The target was the phosphoserine phosphatase RsbU-like protein from Humibacillus xanthopallidus, possibly a single domain of it.

Target sequence: MSAADEAASRAAFTQDHLTTLLRFIPRRDEAARAAAYDLGRRAFGGGISLIEVCRTHGDAVLELMRESPEAEQLDVASAGADLLLDLVAAYDMTHPGPDAVTPSP

Starting nanobody, numbered sequentially along the chain: QVQLVESGGGLVQPGGSLRLSCAASRSISNFYTVGWYRQAPGKERESVASHFLNLVPIYADSVKGRFTISRDNAKNTVYLQMNSLKPEDTAVYYCTTRRRLREPESWGQGTQVTVSS

Modelled complex:
């Protein structure tokens, strides 16, 4: 995969992540959480690192707070924190932690 | 409370084009979301195109490259330009908006789009 292909893939992820966050914020129901989890699963399965996901997430939440009325900024931040948990849960399922390693061929 | 009235639907041949309009009863320039959903008979309602805040528009995969959402804030109107229409695009199309995060979505009454030979 060329550097240009990787840049396009990361740009697509950034777009998909922002889309998921924007849809998640006003409704934090089961369907929205499932969409957030699926986003994380696809991102980590596609080789995007946990650090990159977290950086993208933090940048997106801050941007949305700046665009939002002051009265809604805490709600945006709270939704951002909740979404991050769903994303991290997807990482655990696709990248077992060191203490959870089960030797498998 | 915002009232939304869709127009521009109709019967069209495959490969044709339509432009849907959604007139809003008030300014939509600072709304959290403006967008379009559709519902075919016997199917669940699905998002077609959404424009969040001042960010780039978001489209369903099935319509990317064929549909374009836009808005004219001076006219309080949201548009959906639909090109290269296919029979599977047949549905009632709804304009939707959300002004603020704590307010419910507003929905229009819908306009029928039928793509048939």
């Amino acid at each position: 995969m060329s550097a240009a292909d990787e840049a396009a893939s990361r740009a697509a992820f950034t777009q998909d992540h922002l889309t998921t966050l924007l849809r998640f914020i006003p409704r934090r129901d089961e369907a929205a959480r499932a969409a957030a989890y699926d986003l994380g699963r696809r991102a980590f399965g596609g080789g995007i690192s946990l650090i990159e996901v977290c950086r993208t997430h933090g940048d997106a939440v801050l941007e949305l707070m700046r665009e939002s009325p002051e009265a809604e900024q805490l709600d945006v931040a709270s939704a951002g924190a909740d979404l991050l948990l769903d994303l991290v849960a997807a990482y655990d399922m696709t990248h077992p932690g060191p203490d959870a390693v089960t030797p498998s061929p | 409370q915002v009232q939304l009235v869709e127009s521009g639907g109709g019967l069209v041949q495959p490969g044709g084009s339509l432009r849907l309009s959604c007139a809003a009863s008030r300014s939509i320039s600072n709304f959290y979301t403006v967008g379009w959903y559709r519902q075919a008979p016997g199917k669940e309602r699905e998002s077609v195109a959404s424009h969040f805040l001042n960010l780039v528009p978001i489209y369903a995969d099935s319509v990317k490259g064929r549909f374009t959402i836009s808005r004219d804030n001076a006219k309080n109107t949201v548009y959906l330009q639909m090109n290269s229409l296919k029979p599977e695009d047949t549905a009632v199309y709804y304009c939707t908006t959300r002004r603020r995060l704590r307010e419910p979505e507003s929905w229009g009454q819908g306009t029928q789009v039928t793509v048939s030979s």

All structures and changes in binding described here were predicted by computation, and none was observed in an experiment.

The first variant, F52W + R100N, was expected to be a weaker binder than the starting design. It enlarged an aromatic side chain in the nanobody's CDR2 and replaced a positive charge in CDR3 with a short, neutral amide. Neither sequence could be placed reliably on the target, so there were no dependable contacts to explain the difference. The starting sequence remained the working design.

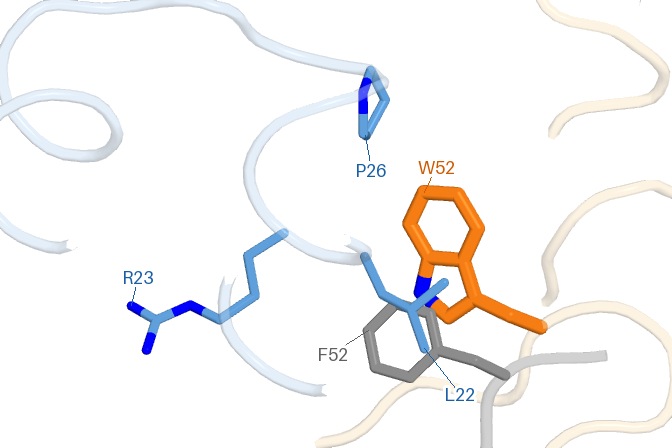
The F52W edit near target Leu22, Arg23 and Pro26, with the old side chain in gray, the new one in orange and target residues in blue. The close-ups each come from a single predicted structure, whose polar contacts are dashed; the discussion ignores those that don't recur across predictions.

With F52L + L101E, the prediction was again for a weaker binder. Leucine kept CDR2 position 52 hydrophobic but removed its ring, while glutamate put a negative charge in place of a nonpolar CDR3 side chain. The binding position stayed uncertain, and neither edit was kept.

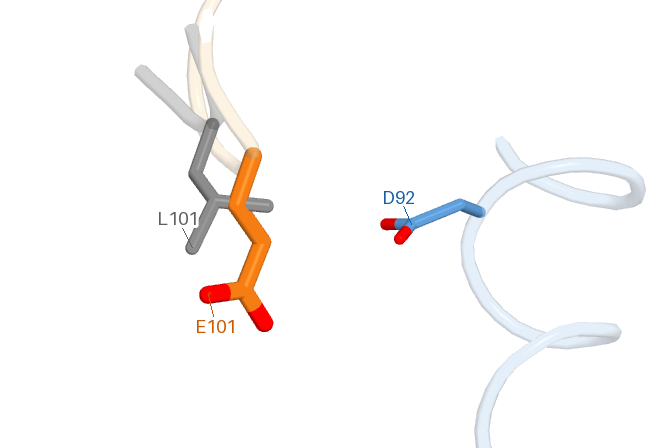
The L101E edit and target Asp92, with the earlier binder superimposed on the variant's pose.

F52P + E105Q was also expected to bind more weakly than the working design. Proline restricted the CDR2 backbone and removed an aromatic surface, and glutamine neutralized an acidic CDR3 residue with little change in size. No trustworthy complex emerged. Three different replacements of the nanobody's Phe52 had now fared poorly, but each had come with a second edit, so that position could not be singled out.

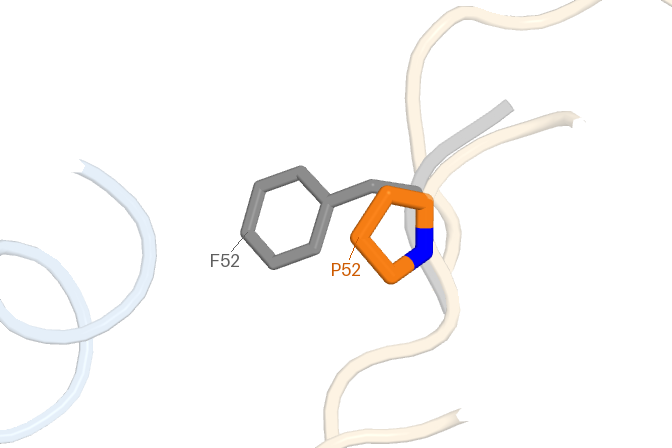
The F52P edit, with the earlier binder superimposed on the variant's pose and no target residue near enough to draw.

The single edit I58P gave a weaker predicted binder. Proline lacks a backbone amide hydrogen, and here it directly followed the nanobody's Pro57. Two consecutive prolines may have constrained the end of CDR2 unfavorably, although the uncertain placement left this a conjecture. Ile58 was retained.

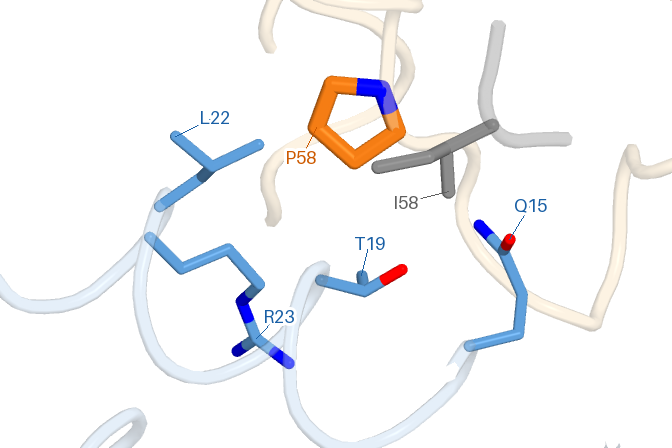
The I58P edit near target Gln15, Thr19, Leu22 and Arg23.

A weaker binder was likewise expected from Y32F + P57V. The first edit removed the hydroxyl from a CDR1 tyrosine while preserving its ring, and the second replaced the CDR2 proline with a branched, nonpolar residue. The variant did not settle convincingly on the target, leaving the effects of the lost hydroxyl and the freer backbone unresolved.

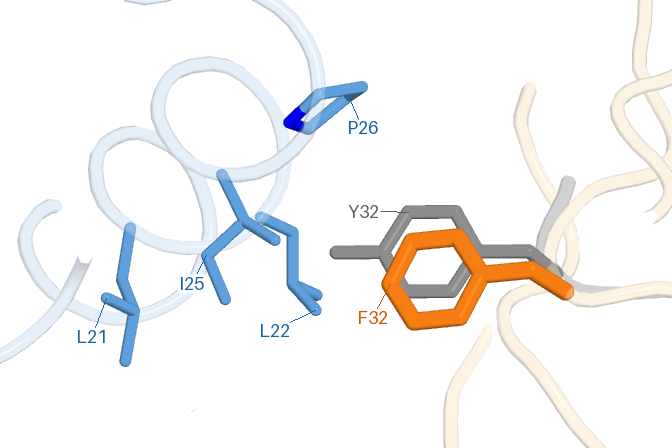
The Y32F edit beside target Leu21, Leu22, Ile25 and Pro26.

F52W + R100V was predicted to be a weaker binder than the working design. Tryptophan again occupied nanobody position 52, this time with a small hydrophobic residue at position 100. The pose was still unreliable. Both tryptophan variants had also given up Arg100, so either the larger ring or the missing arginine could have been responsible.

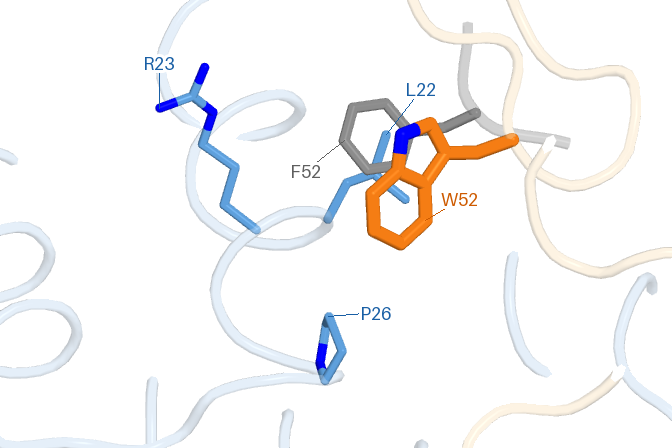
The F52W edit near target Leu22, Arg23 and Pro26.

For L53G + L101I, the expected result was a weaker binder. Glycine removed a CDR2 side chain and allowed more backbone freedom, whereas isoleucine merely moved the branch point of a hydrophobic CDR3 side chain. Without a dependable structure, the drastic edit could not be separated from the conservative one. Both were dropped.

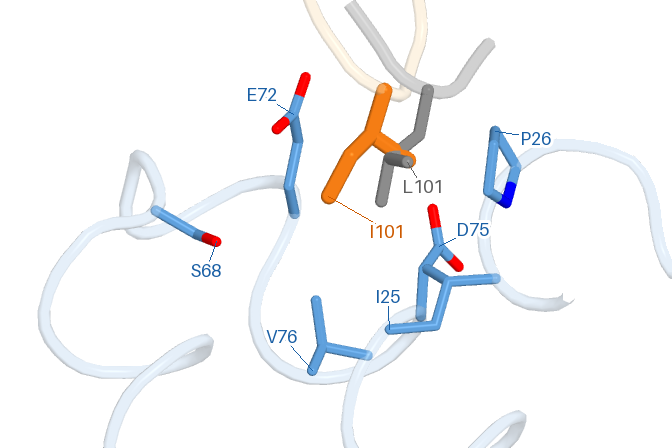
The L101I edit among target Ile25, Pro26, Ser68, Glu72, Asp75 and Val76.

N54S alone was expected to make the nanobody a weaker binder. Serine kept this CDR2 position polar but shortened its reach. The loss could be assigned to this one edit, though no well-defined interface was available to explain it. The working design was still the starting sequence.

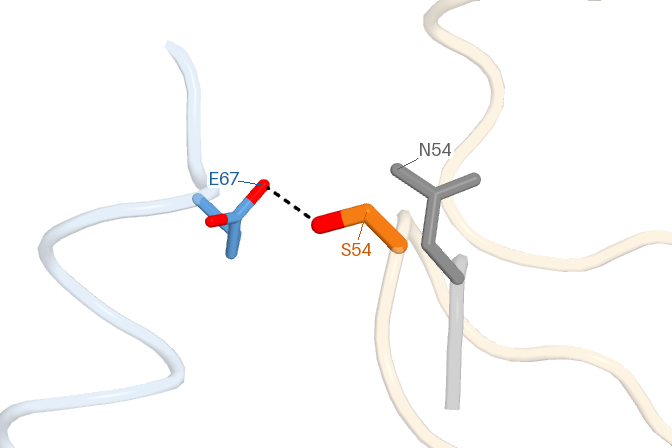
The N54S edit near target Glu67.

V56A + P57T was expected to be a much stronger binder, and it became the working design. For the first time, the nanobody took up a credible position on the target. Its new Ala56 in CDR2 only grazed target Gln15 and Leu22, and Thr57 made no consistent contact, so the new side chains did little to explain so large a gain directly. A smaller residue at 56 and release of the proline constraint at 57 may instead have let the loop fit against the target's helix. The edits were not tested separately, and the earlier P57V variant suggested that removing the proline did not by itself guarantee a gain.

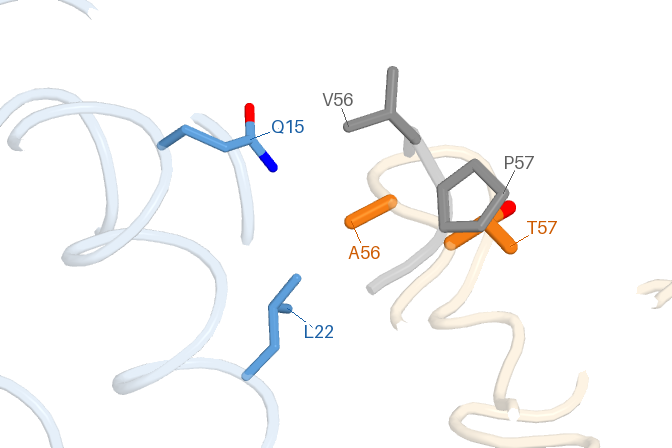
The V56A and P57T edits with target Gln15 and Leu22.

On this new background, L53I + L101K gave a far weaker predicted binder. In the working design, the nanobody's Leu53 had rested against target Glu67. Its Leu101 had lain against target Ile25, Pro26, Asp75 and Val76, with a backbone hydrogen bond to Glu72. The variant could no longer be placed with confidence. Although acidic residues bordered this patch, much of it was nonpolar, and a lysine may have been costly to bury there. The altered branching at position 53 could also have contributed, and neither edit was carried forward.

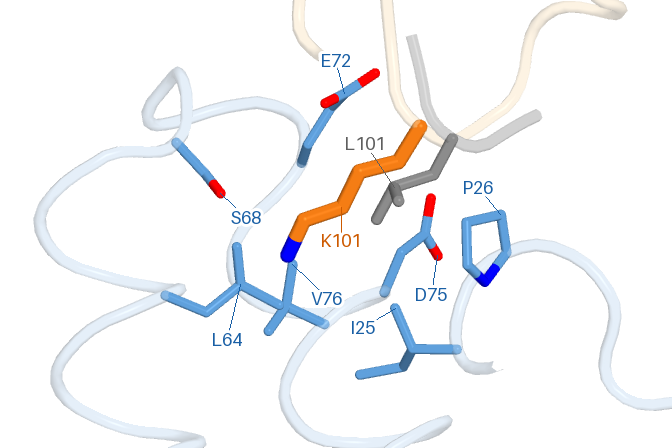
The L101K edit near target Ile25, Pro26, Glu72, Asp75 and Val76, with the variant superimposed on the earlier design's pose.

I58D was expected to yield a stronger binder and joined the working design. The nanobody's Ile58 had packed against target Thr19 and Arg23. Aspartate preserved the contact with Thr19 and formed a salt bridge with Arg23, answering a charge that isoleucine could only lie beside. Elsewhere in CDR2, Ser50 gained a hydrogen bond to the same target arginine, and Ala56 came to rest on target Leu18. Because this was a single edit, the gain belonged to it, most plausibly through charge pairing and better seating of the surrounding loop.

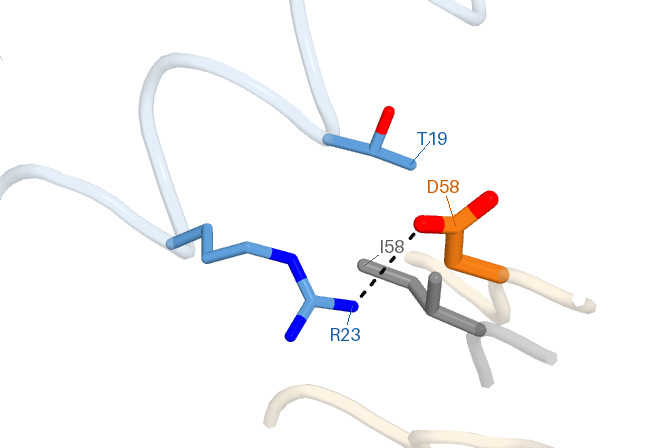
The I58D edit with target Thr19 and Arg23.

A much weaker binder was predicted for R100F + L101D. In the working design's CDR3, Arg100 had contacted target Glu72, and Leu101 had covered target Ile25 and Pro26. After the edits, no reliable pose remained. Together they removed a positive charge and added a negative one near target Glu72 and Asp75, while taking a hydrophobic side chain away from a nonpolar patch. Either mismatch could have accounted for the loss, and the working design stayed as it was.

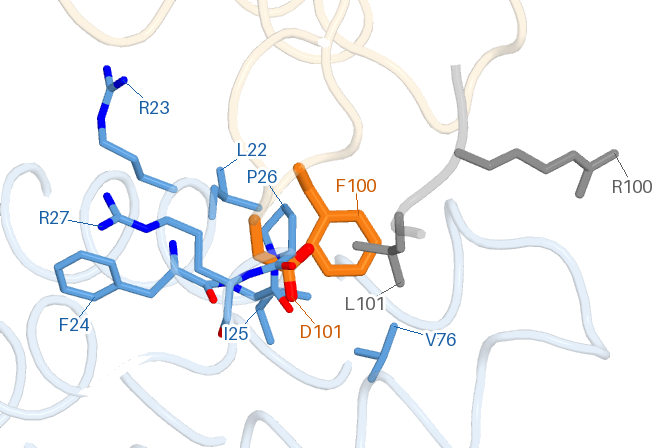
The L101D and R100F edits near target Ile25, Pro26, Arg27 and Val76, with the variant superimposed on the earlier design's pose.

Y32A + R100K, too, was expected to be a far weaker binder. The nanobody's Tyr32 had hydrogen-bonded to the backbone of target Leu22 while packing against Leu22, Pro26 and Leu64, and its Arg100 had lain against target Glu72. The variant lost its well-defined placement. Alanine could supply neither the ring nor the hydroxyl of tyrosine, whereas lysine at least preserved the charge of arginine. The loss of Tyr32 was therefore the likelier cause, although the pair did not isolate it.

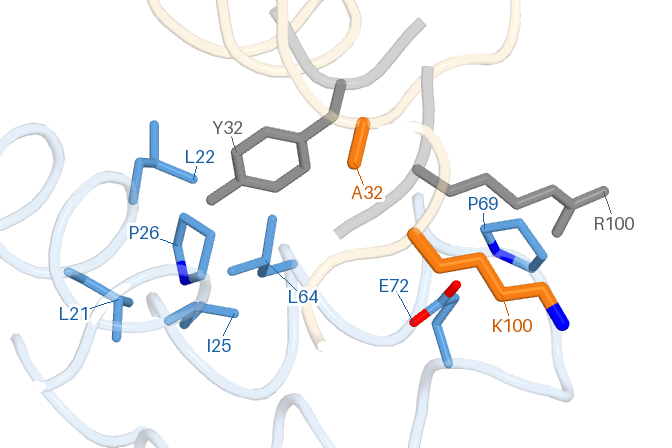
The Y32A and R100K edits with target Leu22, Pro26, Leu64 and Glu72.

N54R + L101I produced a stronger predicted binder, and both edits entered the working design. The nanobody's Asn54 had only brushed target Glu67, but the longer, positively charged arginine packed against it and formed a salt bridge. In CDR3, Ile101 kept the contacts of leucine with target Ile25 and Pro26 and also reached Asp75, as did the neighboring Arg102. Both edits made chemical sense, so neither could take sole credit. L101I had earlier appeared in a weaker variant, with a different partner and on the starting background, which showed why an edit should not be dismissed on the strength of one combination.

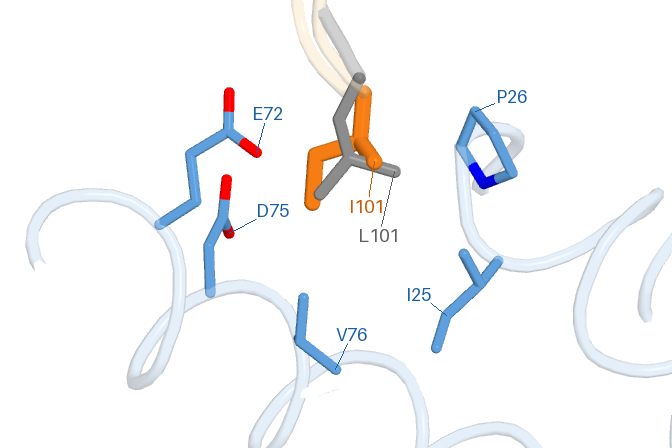
The L101I edit among target Ile25, Pro26, Glu72, Asp75 and Val76.

T33E + L55N was expected to be a stronger binder as well, and was adopted as the working design. In CDR1, Thr33 had made no lasting contact, whereas Glu33 formed a salt bridge with target Arg27. The nanobody's Glu105 now paired with that arginine too. In CDR2, Leu55 had packed against target Leu22, Glu63, Leu64 and Glu67, and Asn55 maintained none of these contacts.

The rest of the interface shifted. The nanobody's Ile101 gained contact with target Glu72 but left Pro26, its Tyr32 lost touch with target Leu64, and its Arg102 gave up a hydrogen bond to the backbone of target Ile25. The new charge pairing around target Arg27 may have outweighed the lost packing, but whether L55N helped or was merely tolerated remained unknown.

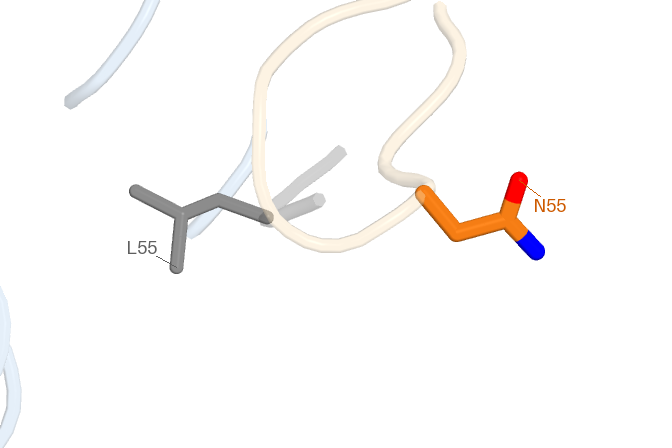
The L55N edit, with the earlier binder superimposed on the variant's pose and no target residue near enough to draw.

With A56H, a weaker binder was expected. The nanobody's Ala56 had touched target Leu18, and histidine extended this contact to Thr19 and Leu22. Touching more of the target thus brought no benefit. The bulkier, partly polar ring may have crowded the helix or been poorly suited to its leucines. This reading agreed with the earlier gain when valine gave way to alanine as part of a pair, and Ala56 was kept.

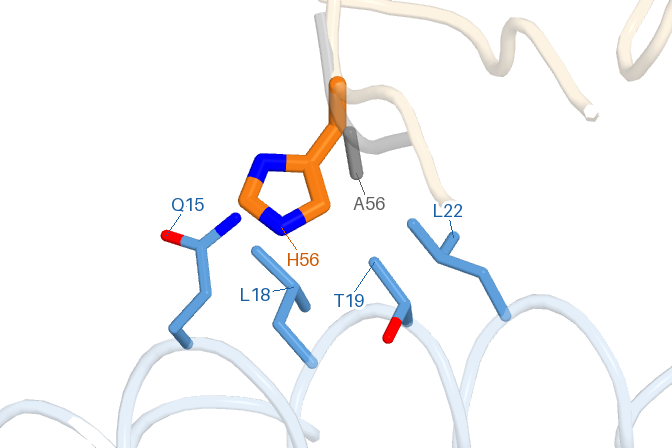
The A56H edit against target Gln15, Leu18, Thr19 and Leu22.

Y32V + D58F was predicted to be a much weaker binder than the working design. The nanobody's Tyr32 had packed on target Leu22 and Pro26 and hydrogen-bonded to the Leu22 backbone, but valine made no stable contact. Phe58 still lay against target Arg23, yet lacked the salt bridge and the Thr19 contact that aspartate had provided. The hydrogen bond from nanobody Ser50 to target Arg23 also disappeared, along with the contact between nanobody Ile101 and target Asp75. Both edits removed specific polar interactions, so the loss could not be apportioned between them, and neither was kept.

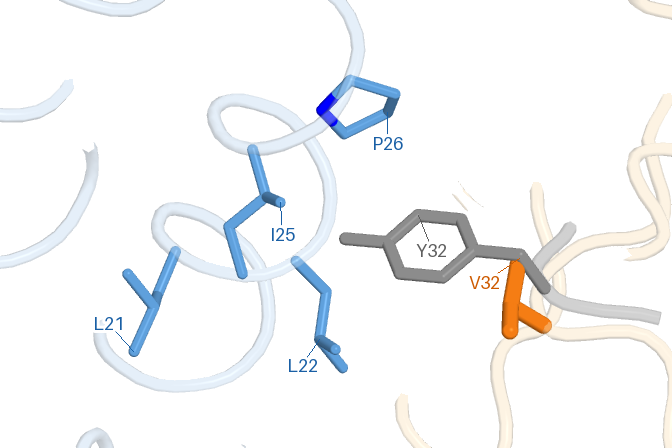
The Y32V edit beside target Leu21, Leu22, Ile25 and Pro26.

The best design overall carried T33E + N54R + L55N + V56A + P57T + I58D + L101I. It was expected to be a far stronger binder than the starting nanobody, and its interface was modelled with confidence.

Final sequence: QVQLVESGGGLVQPGGSLRLSCAASRSISNFYEVGWYRQAPGKERESVASHFLRNATDYADSVKGRFTISRDNAKNTVYLQMNSLKPEDTAVYYCTTRRRIREPESWGQGTQVTVSS

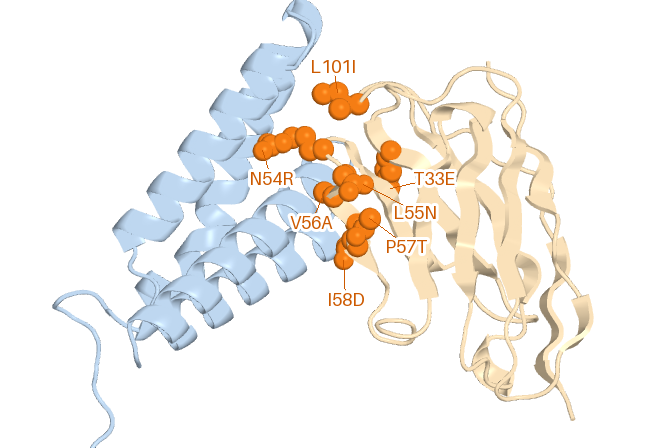
The final complex, with the target in pale blue, the binder in pale orange and the side chains that differ from the start as orange spheres.

Taken together, the predictions favored a binder that covered the nonpolar surface around target Leu22, Ile25 and Pro26 and matched the charges around it. At the center, nanobody Tyr32 supplied both a ring for packing and a hydrogen bond to the target's Leu22 backbone, while Phe52 lay against target Leu22 and Arg23. Every variant that replaced either aromatic residue fared worse, though always with a second edit present. Nanobody position 101, next to target Ile25, suited leucine or isoleucine, and position 56, facing target Leu18, suited a small side chain such as alanine, carried alongside Thr57.

Around this center, the predictions favored acidic side chains opposite the target's arginines. Nanobody Asp58, supported by Ser50, engaged target Arg23, while Glu33 and Glu105 engaged target Arg27, perhaps offsetting the like charge of the nanobody's Arg98, which packed on target Pro26. Basic side chains suited the acidic side of the site, where nanobody Arg100 and Arg102 paired with target Glu72 and Asp75, respectively. The salt bridge from nanobody Arg54 to target Glu67 accompanied one gain but was not among the final contacts, making it a less certain requirement. The predictions disfavored bulk at nanobody position 56 and the loss of the acid at 58, and, on the evidence of paired edits, a charge of either sign at 101 or a small residue in place of Tyr32.